Mutating a nanobody against a Sordariomycetes tautomerase cis-CaaD-like domain-containing protein

The target was a tautomerase cis-CaaD-like domain-containing protein from Sordariomycetes, possibly just one domain of it: MPLWTFGHSAGAFTAEEKKDLAQAITKLYADSGLPAFYVNVQFVPLAEDDLWYGGHPHPKFTMINIYHVARNVGTFPEEQQQAFLEKVDNVLTPRMTKKGMGWEYFIIEGPRQLWKIDGLVPPPTGSEMEKLWFKHNKPVISPESKL

The starting nanobody, numbered sequentially along its chain: QVQLVESGGGPVEAGGSLRLSCAASGRTFSILLMAWFRQAPGKEREFLSVLRWSVGYASIADSVKGRFTMSRDPAKITVYLQMNGLKPEDTAVYYCAAQTEYSRYPVDDPKAWGDWGQGTQVTVSS

A model of the two together, with the target as the first chain:
């Protein structure tokens, strides 16, 4: 997990645009060593009377919720936090500008110990097991170890 | 309401370059997007580019990508259209447009834009 949820105006994105966004978001995390299958992207279309901005219906807007568990950027020095936001902006600004779309995002980060995939506890960040999960792009069961 | 004044049009030889300017005034703090359109005689207005004012990022229409670029000067509240490799078919009136409220229309639809300049003529001779 990261999870990006796009709550957007009905018809805001074509299938090709969704694919492009999902792949760009996956690359953003995979380039820093996160297993690609950790990345989830969801598109949730909203009818005109289900999306409100400043007390008014919004004709072309996307609210983006970004959830982190695998890597909590909020614990890093401020400079590194801002560098991450710039990577997010590099994905979003070109695509939203081309469409004339308004957008807002924020990032919610949760405790890593409250996270499982297929019933497995994901390996620690930067561990050799995480590198195996990255390589295979799926959960890998640890070899049995003896004390 | 935003007032827009285009400038920098005129005659130019084929293969030449020209830079158009569009100065904005009035309630400029409300600007979300700026755009360039053009209209050749007897044709509909054609979308060329859109710029996100907050960050200055510009997207260029495929038909002119590689030849035209859009930019801004936030201090002068001005956008530019740099046109290179001009062809006789680029002859048109060039319009600047602003969006101060979100629109349900796509950016390439003139109906998406609430504020327009009066345009500047570009004439490309062969």

Every structure and binding effect here was computed, and none was measured.

Round one introduced V55->L + Y57->D into the binder's CDR2, and the predicted interaction weakened drastically. V55 had only grazed the target's T93, but Y57 had rested against T93, P94 and T97 on a target helix. The variant could not be placed reliably. Trading a broad ring for a small charged group plausibly removed important packing, though V55->L may have contributed.

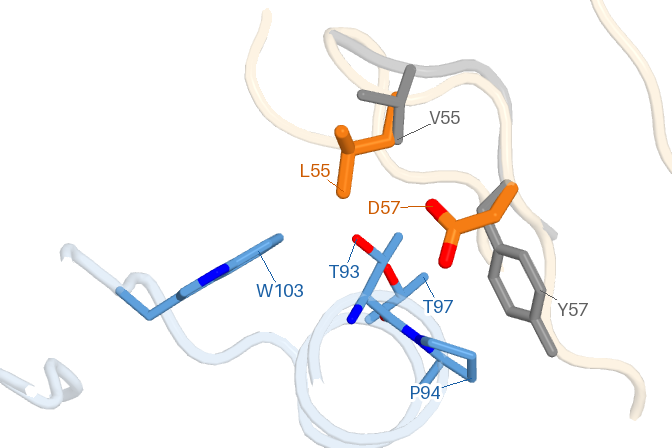
Y57->D + V55->L laid onto the earlier pose near target T93, P94 and T97, with old side chains gray, new ones orange and target residues blue. Dashes in these pictures mark polar contacts in a single prediction; the description keeps to bonds found in a majority of the models.

With R52->K + Y102->E in round two, the nanobody became a weaker predicted binder. In CDR2, lysine kept arginine's contacts with target T97 and W103 but lost its hydrogen bond to the M101 backbone. In CDR3, glutamate gained a hydrogen bond to target H58 but gave up tyrosine's contact with G102. Either loss could have mattered.

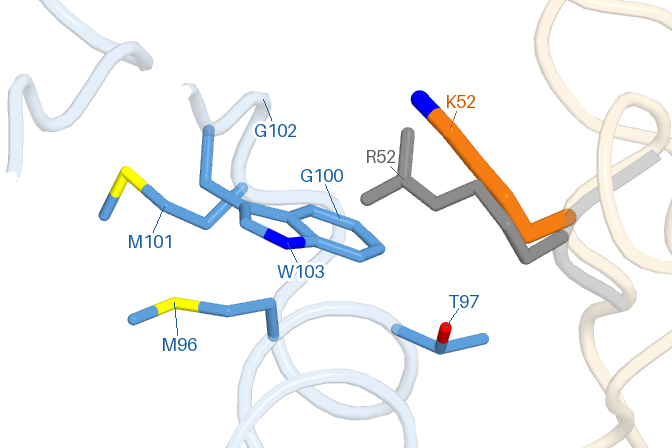
R52->K beside target T97, M101 and W103.

In round three, S59->L + Y102->W appeared to compromise modelled binding. In CDR2, leucine added target T97 to serine's contact with K98. Tryptophan kept H58 and G102, hydrogen-bonded to H58, and reached G100 and M101. Meanwhile, the binder's V50 lost touch with T97, so the larger side chains may have disturbed the fit nearby.

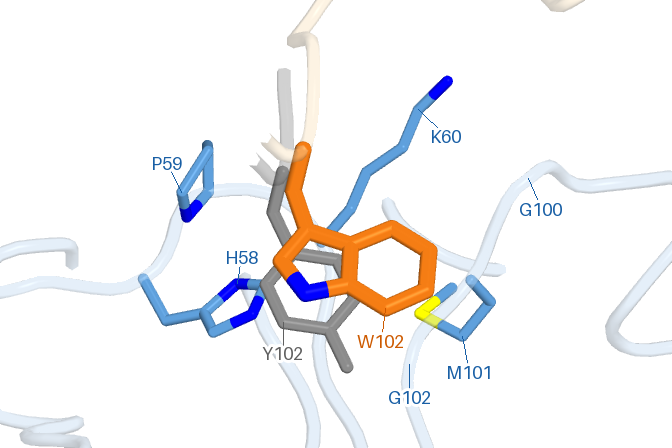
Y102->W beside target H58 and the G100 to G102 stretch.

As for R52->N + R104->K in round four, this variant was predicted to bind more tightly, and it became the current lead. Asparagine kept target T97 while giving up W103 and the hydrogen bond to M101. In CDR3, arginine's salt bridge to target E48 disappeared, and lysine only brushed P59 and K60. However, the binder's Y102 gained contact with G100 and M101. Perhaps smaller side chains let it settle closer, repaying the lost polar bonds.

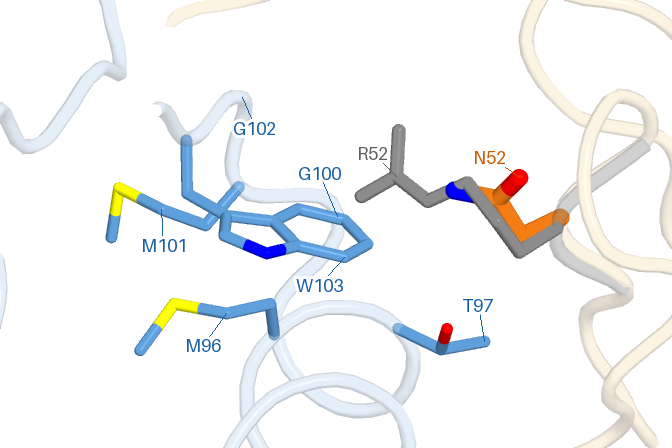
R52->N beside target T97, M101 and W103.

Against the current lead, round five's L51->R + Y57->Q lost heavily on predicted affinity. L51, in CDR2, had hardly reached target T97, whereas Y57 had covered T93, P94 and T97. No trustworthy complex emerged. Glutamine is uncharged, so the problem shared with round one may have been the missing ring, although arginine at 51 could also have unsettled the loop.

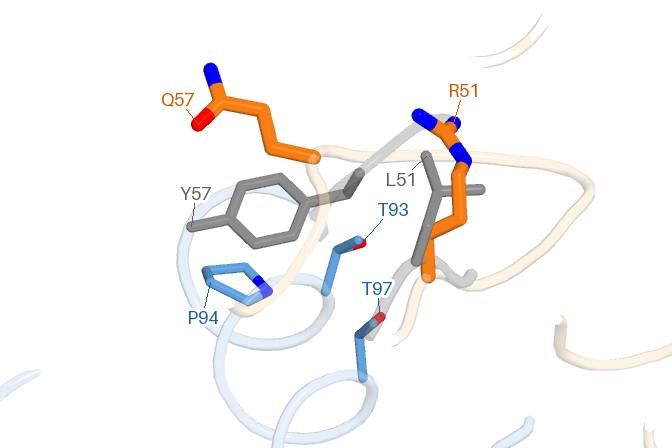
Y57->Q + L51->R near target T93, P94 and T97.

Once round six introduced F29->D + S59->Y, the predicted interaction strengthened, and both mutations were carried forward. Position 29, in CDR1, had no lasting target contact before or after. Tyrosine, like serine, lay against target K98. A ring can cover more of lysine's hydrocarbon stem, which would be a reasonable explanation, but an indirect effect of D29 could not be excluded.

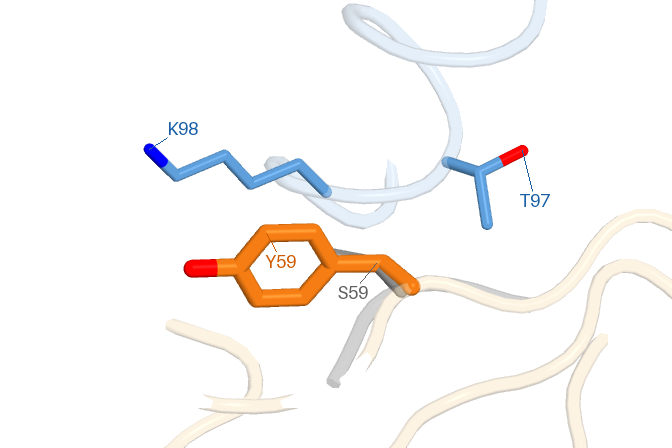
S59->Y beside target T97 and K98.

With V50->W + Y59->W in round seven, the nanobody became a far weaker predicted binder. The whole pose changed: CDR2 position 50 left target T97 for F134, and position 59 left K98 for K135. I would infer that the original site could not accommodate both bulky rings.

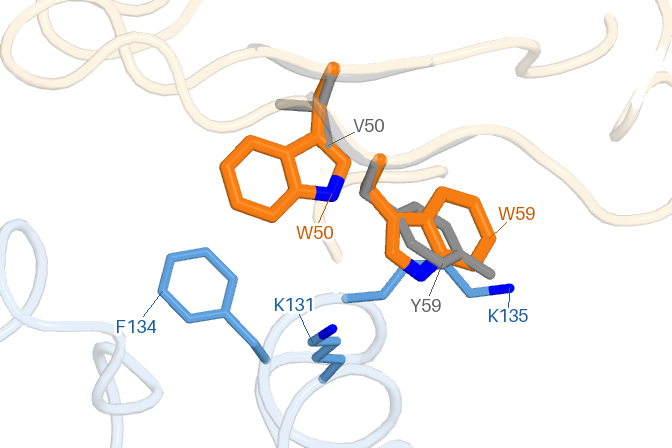
Y59->W + V50->W near target K131, F134 and K135, with the old binder laid onto the new pose.

In round eight, L33->F + V50->I appeared to boost modelled binding, giving a new lead. Phenylalanine, in CDR1, kept leucine's contact with target G100, and isoleucine kept valine's with T97. The binder's N52 gained a hydrogen bond to T97, while its Y102 lost G100. Glycine leaves backbone exposed for a flat ring, and isoleucine adds just one carbon, so modest growth may have made the fit snugger.

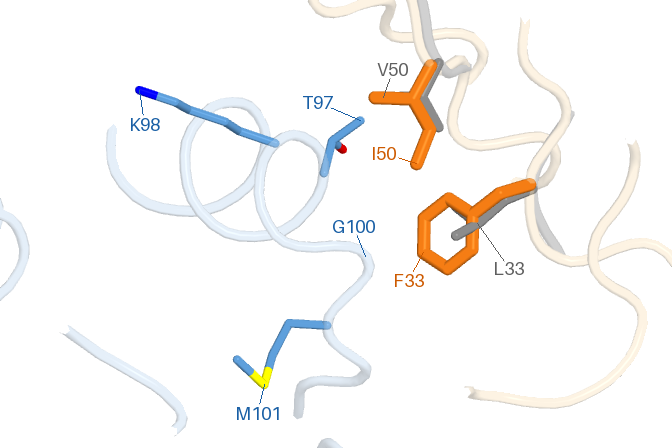
L33->F + V50->I beside target T97 and G100.

As for Y57->P + Y59->D in round nine, the variant was predicted to bind much more loosely. Proline retained target T93 but lost P94 and T97. Aspartate still touched K98, yet no salt bridge appeared despite the opposite charges. Removing both rings probably stripped away too much packing, and proline may have strained CDR2.

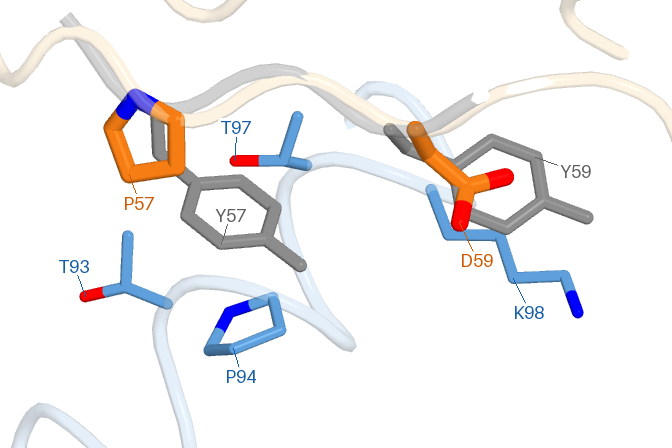
Y57->P + Y59->D beside target T93, P94, T97 and K98.

Against the current lead, round ten's I50->F + Y59->P lost badly on predicted affinity. The old residues had met target T97 and K98, but the variant had no dependable placement. As in round seven, a ring at 50 may have been too large, though proline could equally have distorted the backbone at 59.

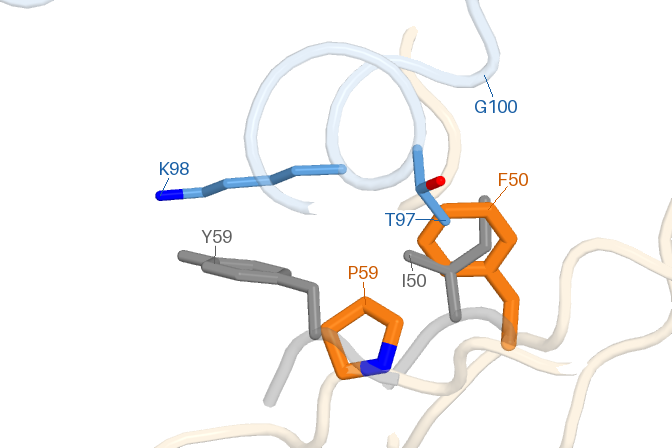
I50->F + Y59->P near target T97 and K98.

Once round eleven restored two starting residues with F33->L + K104->R, the predicted interaction weakened. Leucine still touched target G100, the binder's Y102 regained that residue, and arginine rebuilt the salt bridge to E48. But the hydrogen bond from binder N52 to target T97 vanished. This suggested that the fit around T97 was worth more than the salt bridge.

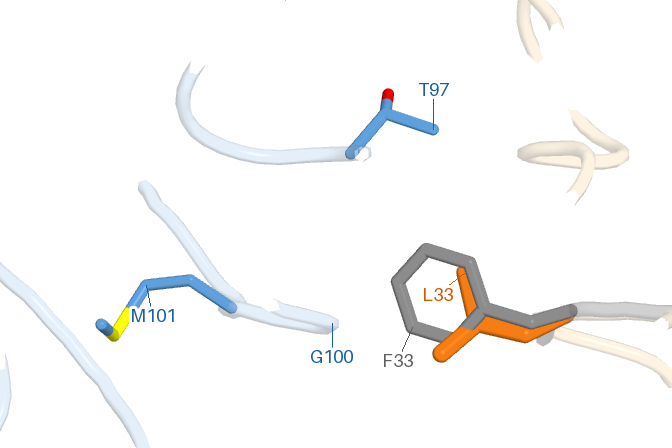
F33->L beside target T97, G100 and M101.

With F33->Y + K104->G in round twelve, the nanobody became a weaker predicted binder. Tyrosine kept target G100, added T97 and hydrogen-bonded to the M101 backbone. Glycine, like lysine, only skimmed P59 and K60. These contacts did not explain the decline; burying a hydroxyl or making CDR3 more flexible might have carried a cost.

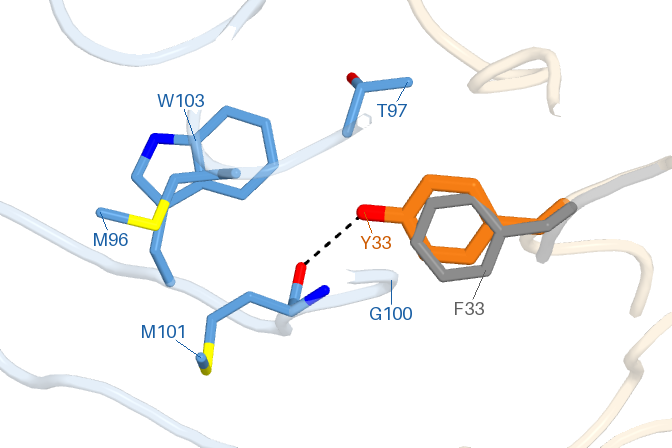
F33->Y beside target T97, G100 and M101.

In round thirteen, F33->Y + V107->D appeared to compromise modelled binding severely. F33 had lain against target G100, and V107, in CDR3, had lightly touched K60, K98, K99 and G100. The variant found no convincing position. Since Y33 had allowed a complex in the previous round, suspicion fell on aspartate. Even near lysines, a charge can be costly if it is shielded from water.

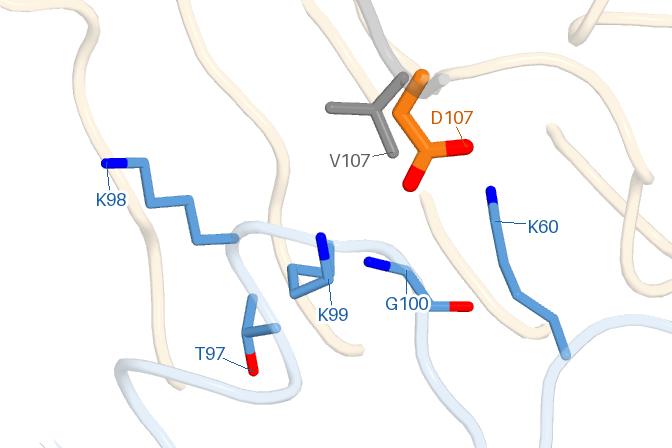
V107->D near target K60, K98, K99 and G100.

As for I50->T + S103->Q in round fourteen, the variant was predicted to bind more loosely. Threonine scarcely reached target T97, and the binder's N52 lost its hydrogen bond there. In CDR3, glutamine preserved serine's backbone hydrogen bond to target K60, and the binder's K104 gained contact with P59. The smaller, more polar residue at 50 therefore seemed the likelier cause.

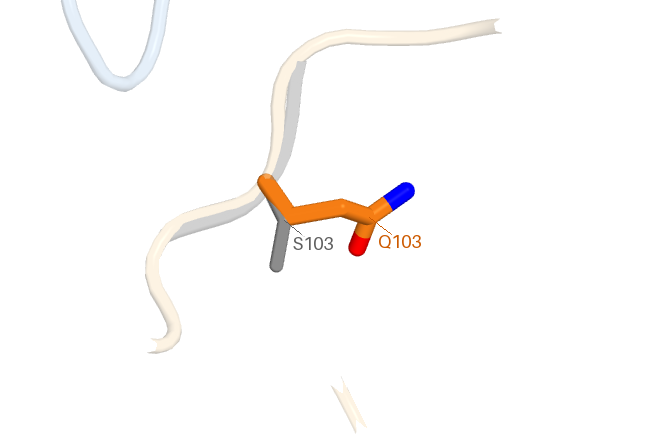
S103->Q, with no target residue close enough to be drawn.

Against the current lead, round fifteen's Y102->L + S103->Q lost by a wide margin on predicted affinity. Leucine kept target H58 and G102 and picked up K60, but lost tyrosine's contacts with P59 and M101. Position 103 also lost its backbone hydrogen bond to K60. Glutamine had kept that bond in round fourteen, so the tyrosine ring may have been holding this part of CDR3 in place.

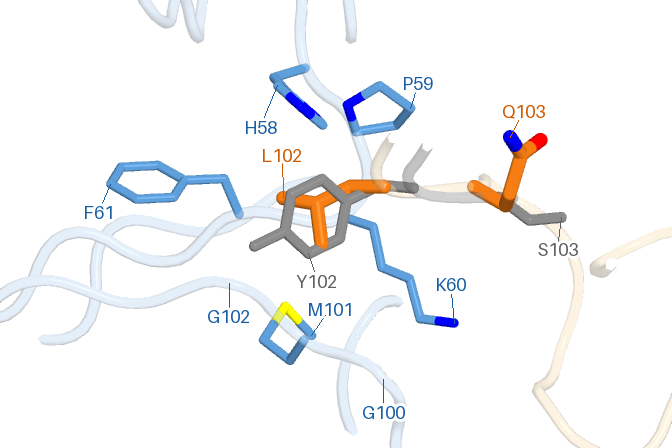
Y102->L + S103->Q beside target H58, P59, K60, M101 and G102.

The best design overall was the lead from round eight, carrying F29->D + L33->F + V50->I + R52->N + S59->Y + R104->K. It was predicted to bind far better than the start, with a confidently modelled interface: QVQLVESGGGPVEAGGSLRLSCAASGRTDSILFMAWFRQAPGKEREFLSILNWSVGYAYIADSVKGRFTMSRDPAKITVYLQMNGLKPEDTAVYYCAAQTEYSKYPVDDPKAWGDWGQGTQVTVSS

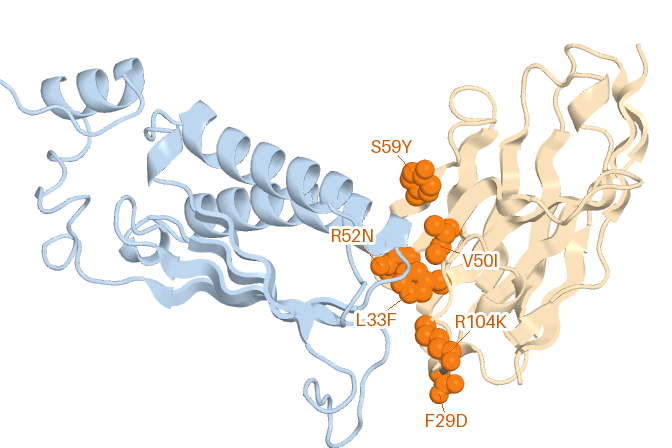
The whole final complex, with the target pale blue, the binder pale orange and side chains that differ from the start as orange spheres.

So what did this target want? Mutations always came in pairs, so preferences at single positions remain inferences. Along the target helix, the predictions favored aromatic cover from the binder's Y57 over T93, P94 and T97, and from Y59 against K98. At target T97, they favored a medium-sized hydrophobic residue, I50, alongside a compact hydrogen-bonding one, N52.

Over the neighboring target loops and strand, they favored the plain ring of F33 on G100, and Y102 across H58, P59, M101 and G102. The binder's S103 and Y105 held target K60 through backbone hydrogen bonds, which made loop shape look important there.

The predictions disfavored variants that removed the ring at binder position 57, put a ring or threonine at 50, placed proline at 57 or 59, replaced Y102, or introduced tyrosine at 33 or aspartate at 107. Overall, they favored a close fit around target T97 to G102 over extra hydrogen bonds elsewhere or a salt bridge to E48.